Side-chain swaps in a minibinder against MraZ

The target is the transcriptional regulator MraZ from Rhodobacterales.

Target sequence: MARRFRGSEEVKVDAKGRVSIPAKFRRVFEASDPDWQAGKRAQLVIVYGTRDWNWLQLFTIEAMEEIEEGIARMPRGSAARNLLENIYQGHADEAEIDGDGRLVLPQKLREKIGLTDSAFFISAGDSLKVWTPEAYAEEERALEARVPELEPGADPLSLLAPAAAKDEG

Starting binder sequence: SRLEELEAELDALEEQADELDELIEDVLEEIDEAAENGEEDSETAREAKALKRRYKAALAEVIGQIDEVEEEIEEAEQ

Computed backbone of the complex, before any changes:
Amino acid sequence: MARRFRGSEEVKVDAKGRVSIPAKFRRVFEASDPDWQAGKRAQLVIVYGTRDWNWLQLFTIEAMEEIEEGIARMPRGSAARNLLENIYQGHADEAEIDGDGRLVLPQKLREKIGLTDSAFFISAGDSLKVWTPEAYAEEERALEARVPELEPGADPLSLLAPAAAKDEG
Amino acid sequence: SRLEELEAELDALEEQADELDELIEDVLEEIDEAAENGEEDSETAREAKALKRRYKAALAEVIGQIDEVEEEIEEAEQ
């Protein structure tokens, strides 16, 4: 069962900080919430990350559980584990999609990334990223520059590595 | 082919869902505006709430159809 997001949308942010989550994204949050059933509000986690993040990241409940399981397998007390706990547990808020399909983005988080009346939602596997439209335009331009092994005009799928390389550890 | 027909059906259903999302957003804005103005019991607010109910029911039906078509596509790709 694929529990992945696909697509992107620019959505309005109303005066109360609410955004209407498109049905295509809502169904992923619902499908990835073990306790969800018709009539209940789908749960999710908003991660706002480090001071340097100018985006928010919305994780399904199942995706967050996988991250937490991964963290639990790291050495207790290691610097890397402490950092991930800080980001994904400490700088994270529980949230829900209401009966009308709306999500409240807390004011402190809107101010952190500079959201005003519009937000750009874009899929990233088992999560969504939330940007201002302006910040996303800048990020989009920078993405290709950060992958020097991809020649201009080359097929981006050439970046896929053999599956066996993923298991080295 | 059957797979091509299913994918075309999925595309059409997804367009219907997008349209219903937009309609729901529009009526929610109307309902919110009426409440801010103390007009939540007006005829226009009642009409908007009725439309919201109808659109949400239609959307739920379309989402169910999408789920069914996606299952058929997955089976056809097996």
């Amino acid at each position: 069962m694929a529990r992945r997001f696909r697509g992107s949308e620019e959505v309005k942010v109303d005066a109360k900080g609410r955004v209407s989550i498109p049905a295509k994204f809502r169904r992923v949050f619902e499908a990835s919430d073990p306790d969800w059933q018709a009539g209940k509000r789908a749960q999710l986690v908003i991660v706002y990350g480090t001071r340097d993040w100018n985006w928010l990241q919305l994780f399904t409940i199942e995706a967050m559980e996988e991250i937490e399981e991964g963290i639990a397998r790291m050495p207790r007390g290691s610097a890397a584990r402490n950092l991930l706990e800080n980001i994904y547990q400490g700088h994270a808020d529980e949230a829900e999609i209401d009966g009308d399909g709306r999500l409240v983005l807390p004011q402190k988080l809107r101010e952190k990334i500079g959201l005003t009346d519009s937000a750009f939602f874009i899929s990233a596997g088992d999560s969504l990223k939330v940007w201002t439209p302006e910040a996303y335009a800048e990020e989009e331009r920078a993405l290709e520059a950060r992958v020097p092994e991809l020649e201009p005009g080359a097929d981006p799928l050439s970046l896929l590595a053999p599956a066996a390389a993923k298991d080295e550890g | 082919s059957r797979l091509e027909e299913l994918e075309a059906e999925l595309d059409a259903l997804e367009e219907q869902a997008d349209e219903l999302d937009e309609l729901i957003e529009d009526v929610l804005e109307e309902i919110d505006e009426a409440a801010e103005n103390g007009e939540e019991d007006s005829e226009t607010a009642r009409e908007a709430k009725a439309l919201k109910r109808r659109y949400k029911a239609a959307l739920a039906e379309v989402i169910g159809q999408i789920d069914e078509v996606e299952e058929e596509i997955e089976e056809a790709e097996q």

All structures and effects of sequence changes described here are computed predictions, not measurements.

Trial 1 introduces p.Glu43Pro, p.Lys49Val and p.Asp67Thr into the starting binder, the first incumbent, and predicted affinity is essentially unchanged. Positions 43 and 49, in the binder's second helix, make no steady target contact before or after. Further along that helix, neutral Thr67 only grazes target Arg27, where Asp67 forms a salt bridge, so this bridge appears dispensable. The starting design stays.

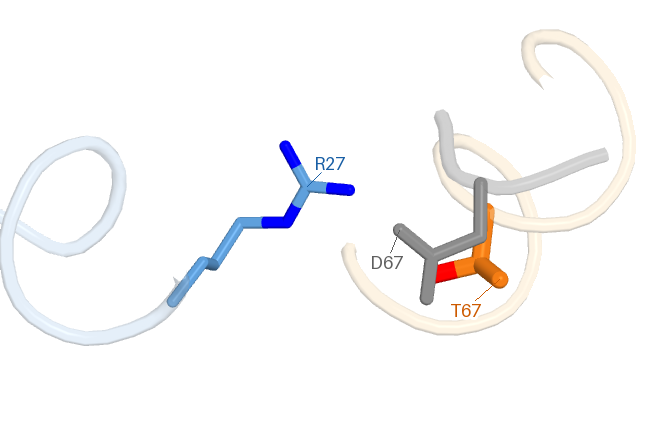
The p.Asp67Thr swap beside target Arg27, with the old side chain gray, the new one orange and target residues blue. Throughout, dashed lines are the polar contacts of just the one model drawn; some don't hold up in repeat predictions, and the text doesn't count them.

Trial 2 combines p.Glu29Met and p.Glu70Gly, and the expected effect on affinity is detrimental. Glu29, in the binder's first helix, pairs with target Lys12, whereas uncharged Met29 merely brushes target Arg102. Gly70 has no side chain to continue Glu70's salt bridge to target Arg27. Either lost charge pair could explain the decline, and neither swap is kept.

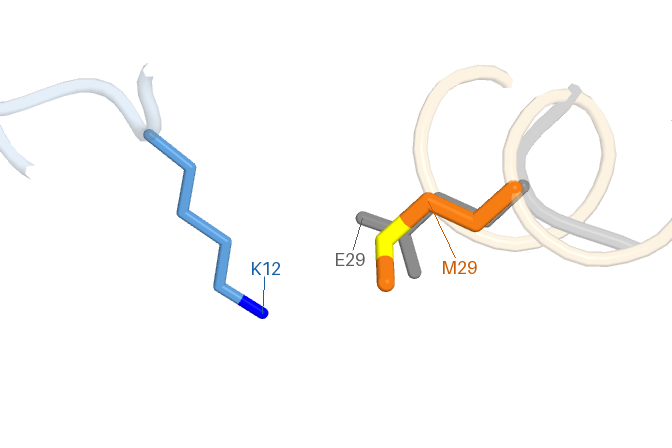
The p.Glu29Met swap with target Lys12.

In trial 3, the p.Glu29Trp, p.Asp32Tyr and p.Leu59Tyr variant is predicted to perform far worse than the incumbent. The model cannot place it reliably on the target. In the incumbent, Glu29 pairs with target Lys12, Asp32 bridges to target Arg18 and Arg102, and Leu59 rests against target Ala23. Bulky aromatics plausibly remove the charge pairing and crowd the interface, and the variant is discarded.

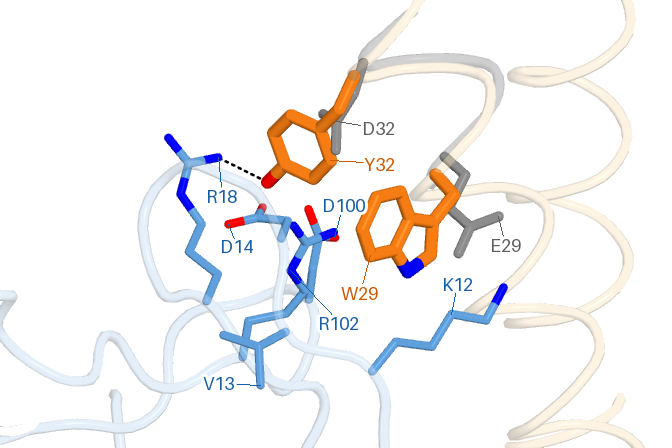
The p.Asp32Tyr and p.Glu29Trp swaps with target Lys12, Asp14, Arg18, Asp100 and Arg102.

Trial 4 brings in p.Asp18Glu, p.Lys49Arg and p.Asp67Glu, which together boost predicted binding. Each preserves its charge. Binder residue 18 remains near the like-charged target Glu9, residue 49 still has no steady partner, and residue 67 retains its salt bridge to target Arg27. The longer glutamate may reach that arginine more comfortably, but the contacts do not explain the gain. This variant becomes the incumbent.

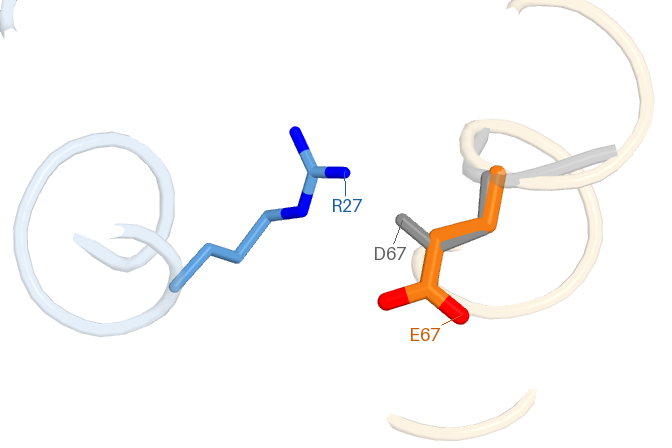
The p.Asp67Glu swap with target Arg27.

In trial 5, p.Glu18Arg, p.Gly64Ala and p.Glu67Thr likely disfavor complex formation. The binder's new Arg18 finds no steady partner, even though target Glu9 is oppositely charged, and position 64 stays out of contact. Thr67 hydrogen-bonds to target Arg27 in place of a salt bridge. The cost cannot be assigned to one swap, and the incumbent stands.

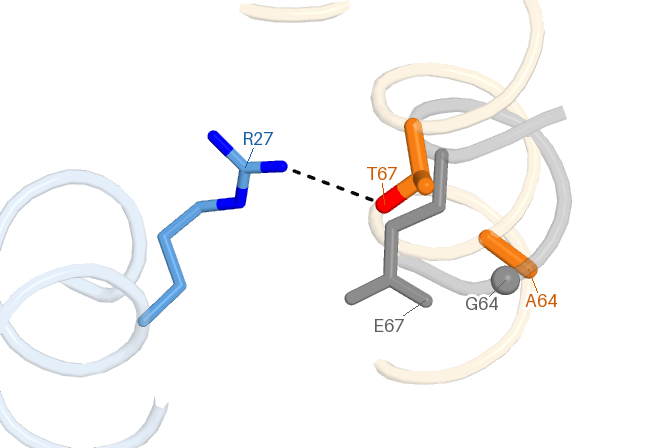
The p.Glu67Thr and p.Gly64Ala swaps with target Arg27.

Predicted affinity after p.Glu18Ile, p.Asp32Val and p.Glu67Ser, in trial 6, is sharply reduced. No dependable complex emerges, so the new contacts are unknown. The swaps remove the acids facing target Glu9, the Arg18 and Arg102 pair, and Arg27, respectively. Position 32 is a reasonable suspect, since valine offers those paired arginines neither charge nor hydrogen bonds. None is retained.

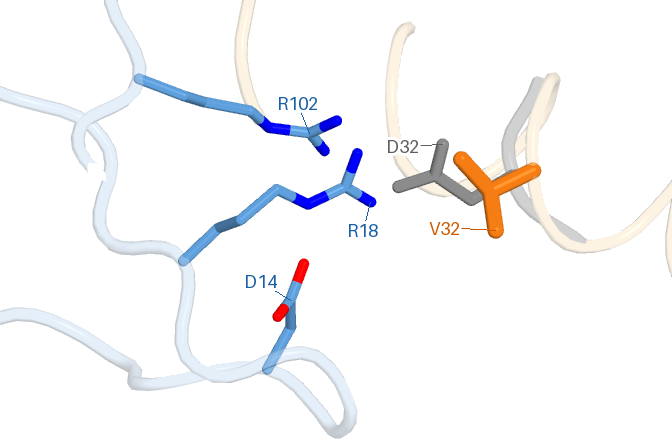
The p.Asp32Val swap, overlaid on the incumbent's pose, with target Asp14, Arg18 and Arg102.

Trial 7 tests p.Glu18Tyr, p.Ile63Thr and p.Glu67Lys, with a detrimental effect on modelled affinity. Tyr18 skims target Glu9, and Thr63 lies against target Arg27 as Ile63 does. Lys67 loses contact with that arginine, as might be expected of a like charge. Binder Glu70 also loses its bridge to Arg27, and a new one from binder Glu14 apparently fails to compensate. The incumbent holds.

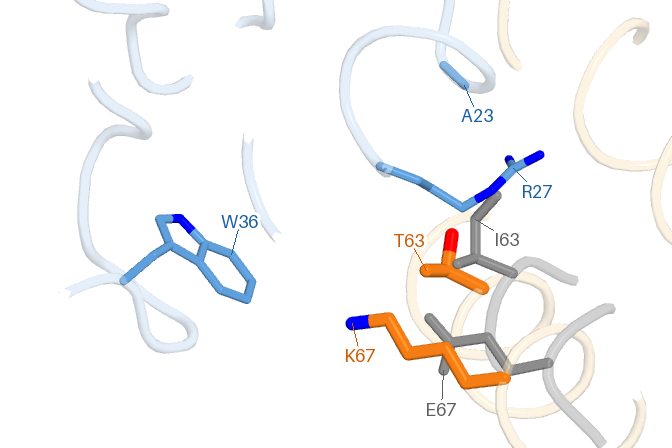
The p.Ile63Thr and p.Glu67Lys swaps with target Ala23, Arg27 and Trp36.

In trial 8, the p.Glu25Val and p.Ala35Glu variant is predicted to outperform the incumbent. Both sites are in the binder's first helix. Glu25 lightly touches target Lys12 and Ser20, Val25 lightly touches only Ser20, and position 35 has no steady contact either way. A small nonpolar group may be easier to accommodate than an acid lacking a firm partner, but the contacts give no clear reason. Both swaps are carried forward.

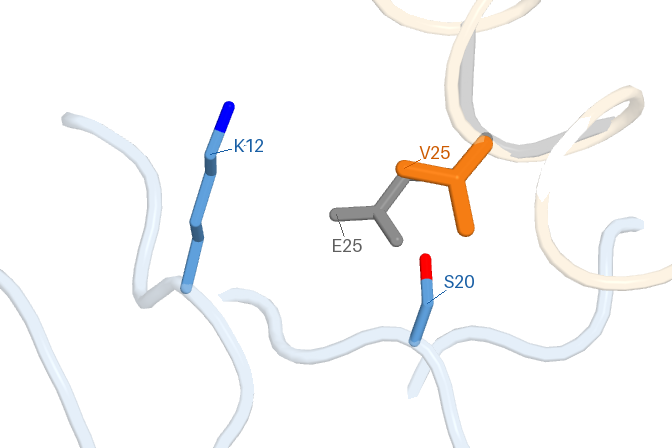
The p.Glu25Val swap with target Lys12 and Ser20.

Trial 9 introduces p.Asp32Asn and p.Lys56Met, which severely impair predicted binding. Asn32 keeps aspartate's shape without its charge, and the salt bridges to target Arg18 and Arg102 give way to a hydrogen bond to Arg18. In the second helix, Lys56 bridges to target Asp100 and hydrogen-bonds to the Gly99 backbone, while Met56 only skims that loop. Charge seems to matter at one or both sites, and the pair is dropped.

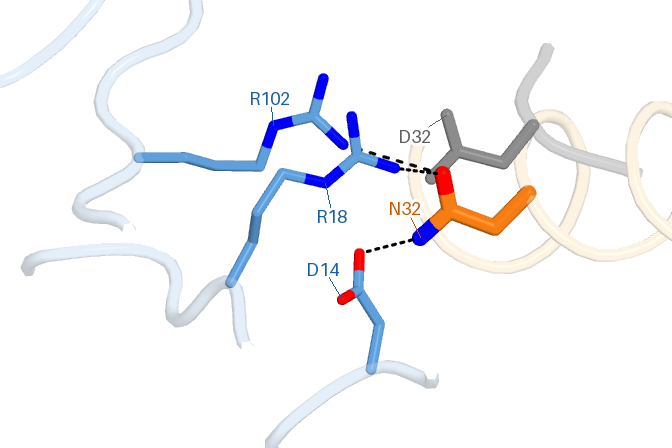
The p.Asp32Asn swap with target Asp14, Arg18 and Arg102.

In trial 10, p.Arg46Leu and p.Ile63Val likely leave complex formation unaffected. Neither side chain at binder position 46 engages the target. Val63 is a carbon smaller than isoleucine but still rests against target Arg27, which probably explains the tolerance. The incumbent is retained.

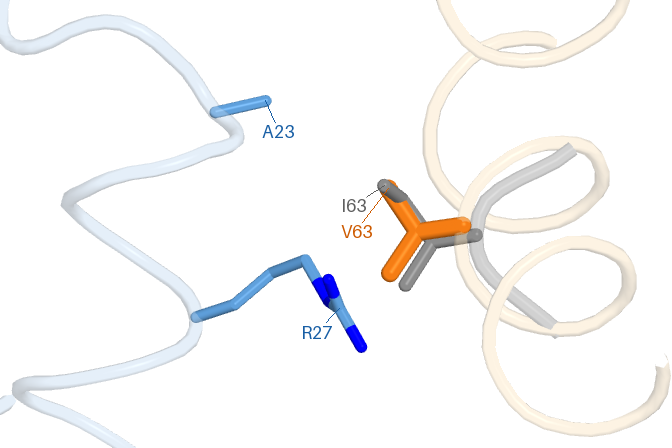
The p.Ile63Val swap with target Ala23 and Arg27.

Trial 11 applies p.Asp21Asn, p.Leu28Lys and p.Glu70Lys, and predicted affinity falls steeply. The binder's position becomes uncertain. In the incumbent, Asp21 lies against target Pro22 and Ala23, hydrogen-bonds to the Ala23 backbone and bridges to Arg26. Leu28 contacts target Asp100 and Arg102, and Glu70 pairs with target Arg27. Each swap makes the binder more positive near an arginine, which plausibly explains the loss, and all are rejected.

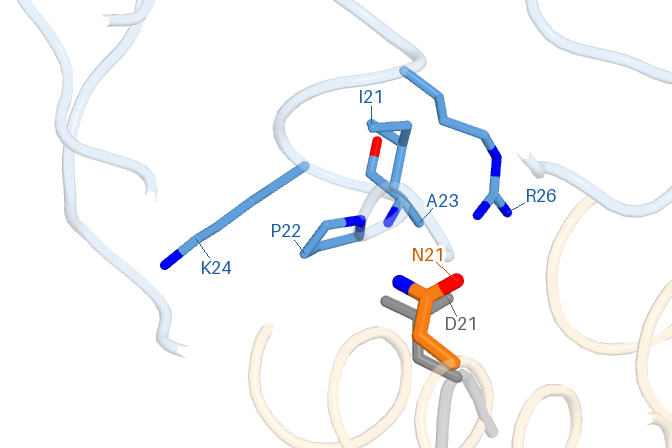
The p.Asp21Asn swap, overlaid on the incumbent's pose, with target Pro22, Ala23 and Arg26.

For p.Val25Phe and p.Ile63Val, in trial 12, the expected effect on affinity is unfavorable. Phe25 presses against target Lys12 and Ser20, where valine only grazes Ser20, and Val63 maintains its contact with target Arg27. Because Val63 is tolerated in trial 10, the ring is the likelier cause, perhaps fitting poorly against these polar residues despite its added contact. The incumbent stays.

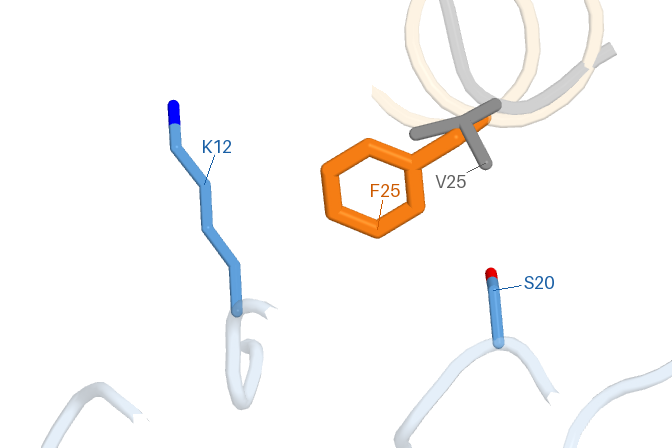
The p.Val25Phe swap with target Lys12 and Ser20.

The trial 13 variant, with p.Leu28Met and p.Glu67Thr, is predicted to fall far below the incumbent. Met28 sits against target Asp100 and Arg102 just as leucine does, and Thr67 exchanges the salt bridge to target Arg27 for a hydrogen bond. These modest changes do not account for so large a loss, although branched leucine may fit better than flexible methionine. Neither swap is adopted.

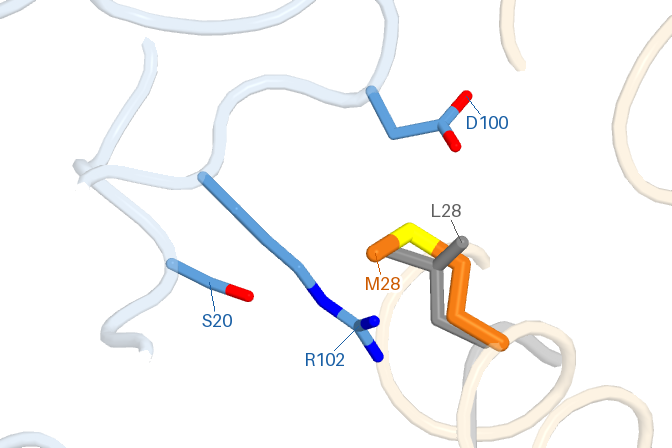
The p.Leu28Met swap with target Ser20, Asp100 and Arg102.

Trial 14 makes p.Glu18Ser, p.Ala58Gln and p.Ile63Val, which do not appreciably alter predicted binding. Ser18 removes the like charge near target Glu9 without gaining a partner, suggesting that this repulsion costs little. Binder position 58 remains out of contact, and Val63 again lies against target Arg27. The incumbent is unchanged.

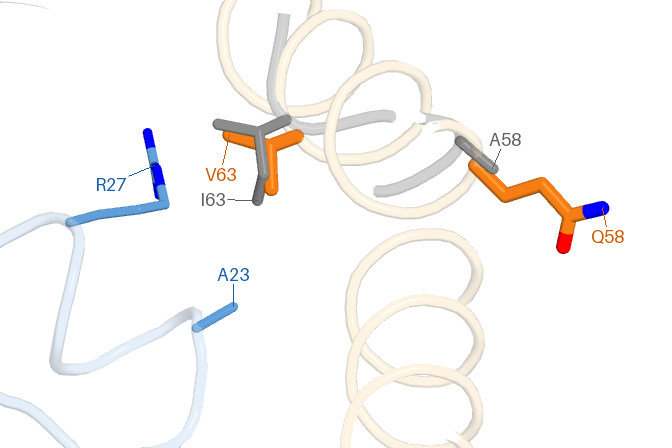
The p.Ile63Val and p.Ala58Gln swaps with target Ala23 and Arg27.

In trial 15, p.Glu30Val, p.Gly64Ala and p.Glu67Thr likely have little effect on complex formation. Binder positions 30 and 64 have no steady contacts, and Thr67 again hydrogen-bonds to target Arg27. The salt bridge from position 67 thus appears replaceable. This points toward p.Glu18Arg in trial 5 and p.Leu28Met in trial 13 as the costly swaps, though neither is tested alone. The incumbent remains.

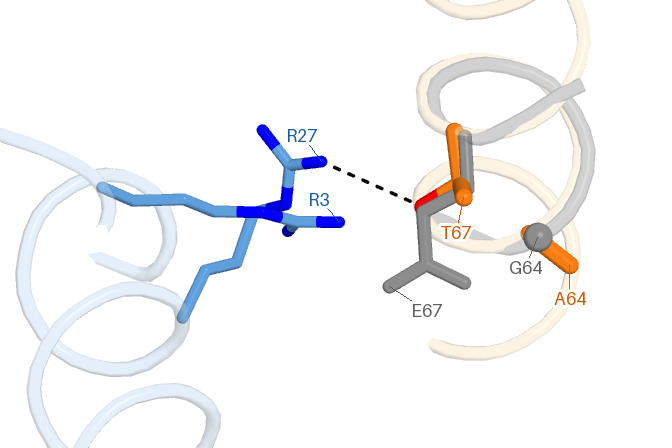
The p.Glu67Thr and p.Gly64Ala swaps with target Arg3 and Arg27.

After p.Ile24Lys, p.Asp32Glu and p.Glu70Arg, in trial 16, modelled affinity is greatly reduced. No reliable binding arrangement is found. Binder Ile24 has no steady target contact, but lysine there could disturb the binder's own packing. Glu32 keeps the charge that pairs with target Arg18 and Arg102 but extends its reach, and Arg70 reverses the charge facing target Arg27. Any could contribute, and none is kept.

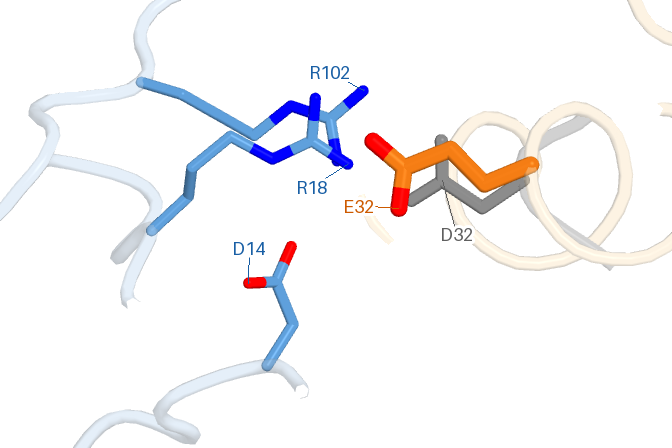
The p.Asp32Glu swap, overlaid on the incumbent's pose, with target Asp14, Arg18 and Arg102.

Trial 17 pairs p.Asp32Asn with p.Leu59Phe, and the expected effect is strongly detrimental. Asn32 loses the salt bridges and only brushes target Asp14, Arg18 and Arg102, while Phe59 keeps leucine's contact with target Ala23. Elsewhere, binder Asp21 loses contact with target Pro22, and binder Glu67 loses its bridge to target Arg27. The lost charge or the larger ring may shift the binder, and the variant is set aside.

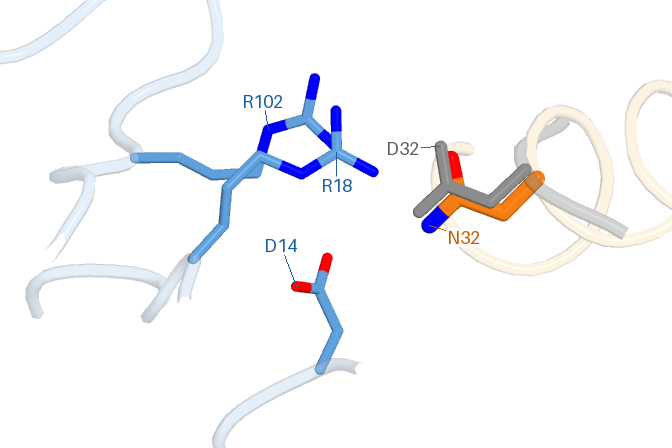
The p.Asp32Asn swap with target Asp14, Arg18 and Arg102.

In trial 18, the p.Glu29Lys, p.Ile66Met and p.Glu67Val variant is predicted to perform worse than the incumbent. Lys29 loses the salt bridge to target Lys12, now a like charge. Met66 makes fuller contact with target Arg27 than isoleucine does, while Val67 gives up its salt bridge and only grazes that residue. The added packing apparently does not offset the lost charge pairs, and the incumbent stands.

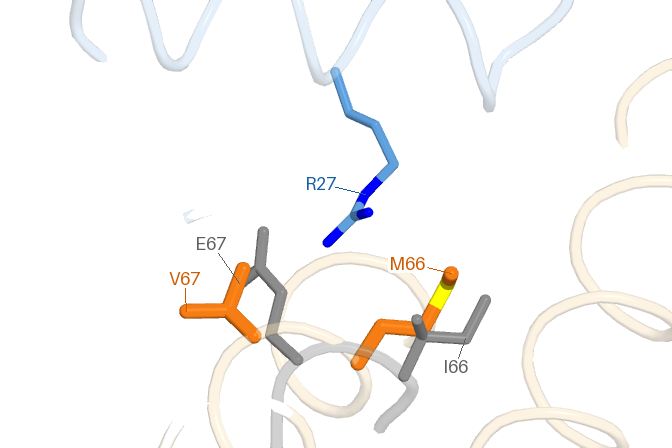
The p.Ile66Met and p.Glu67Val swaps with target Arg27.

The best design overall is the trial 8 variant, carrying p.Asp18Glu, p.Glu25Val, p.Ala35Glu, p.Lys49Arg and p.Asp67Glu. It has a confidently modelled interface and is predicted to bind better than the starting design.

Final binder sequence: SRLEELEAELDALEEQAEELDELIVDVLEEIDEAEENGEEDSETAREARALKRRYKAALAEVIGQIEEVEEEIEEAEQ

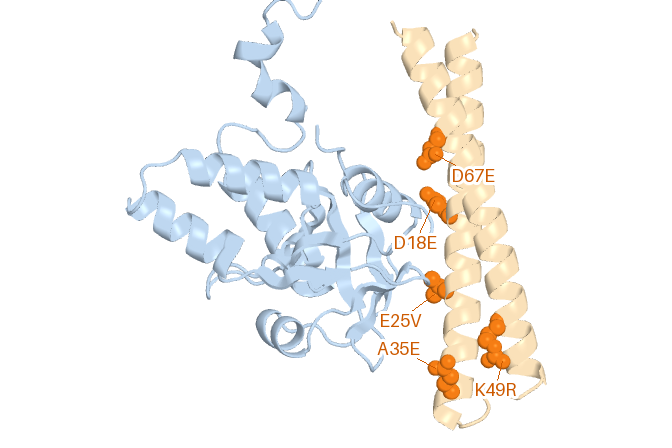
The final complex, with the target pale blue, the binder pale orange and side chains that differ from the start shown as orange spheres.

Against MraZ, the predictions favor a binder that meets the target's basic residues with acids: Asp32 for target Arg18 and Arg102, Asp21 for Arg26, Glu29 for Lys12, and Glu70 for Arg27. Asp32 has the most consistent support, since every variant replacing it fares far worse, although always alongside other swaps. The target's Asp100 loop is met by positive binder residues, Lys56 and the untested Lys52.

For packing, the predictions favor binder Leu28 against target Asp100 and Arg102, Leu59 against target Ala23, isoleucine or valine at 63 against target Arg27, and a compact valine at 25. Position 67 accepts an acid or, in some combinations, threonine, and position 18 accepts an acid or serine. The changes to avoid are neutralizing or reversing the main charge pairs, replacing Leu28, and placing aromatic rings at binder positions 25, 29, 32 or 59.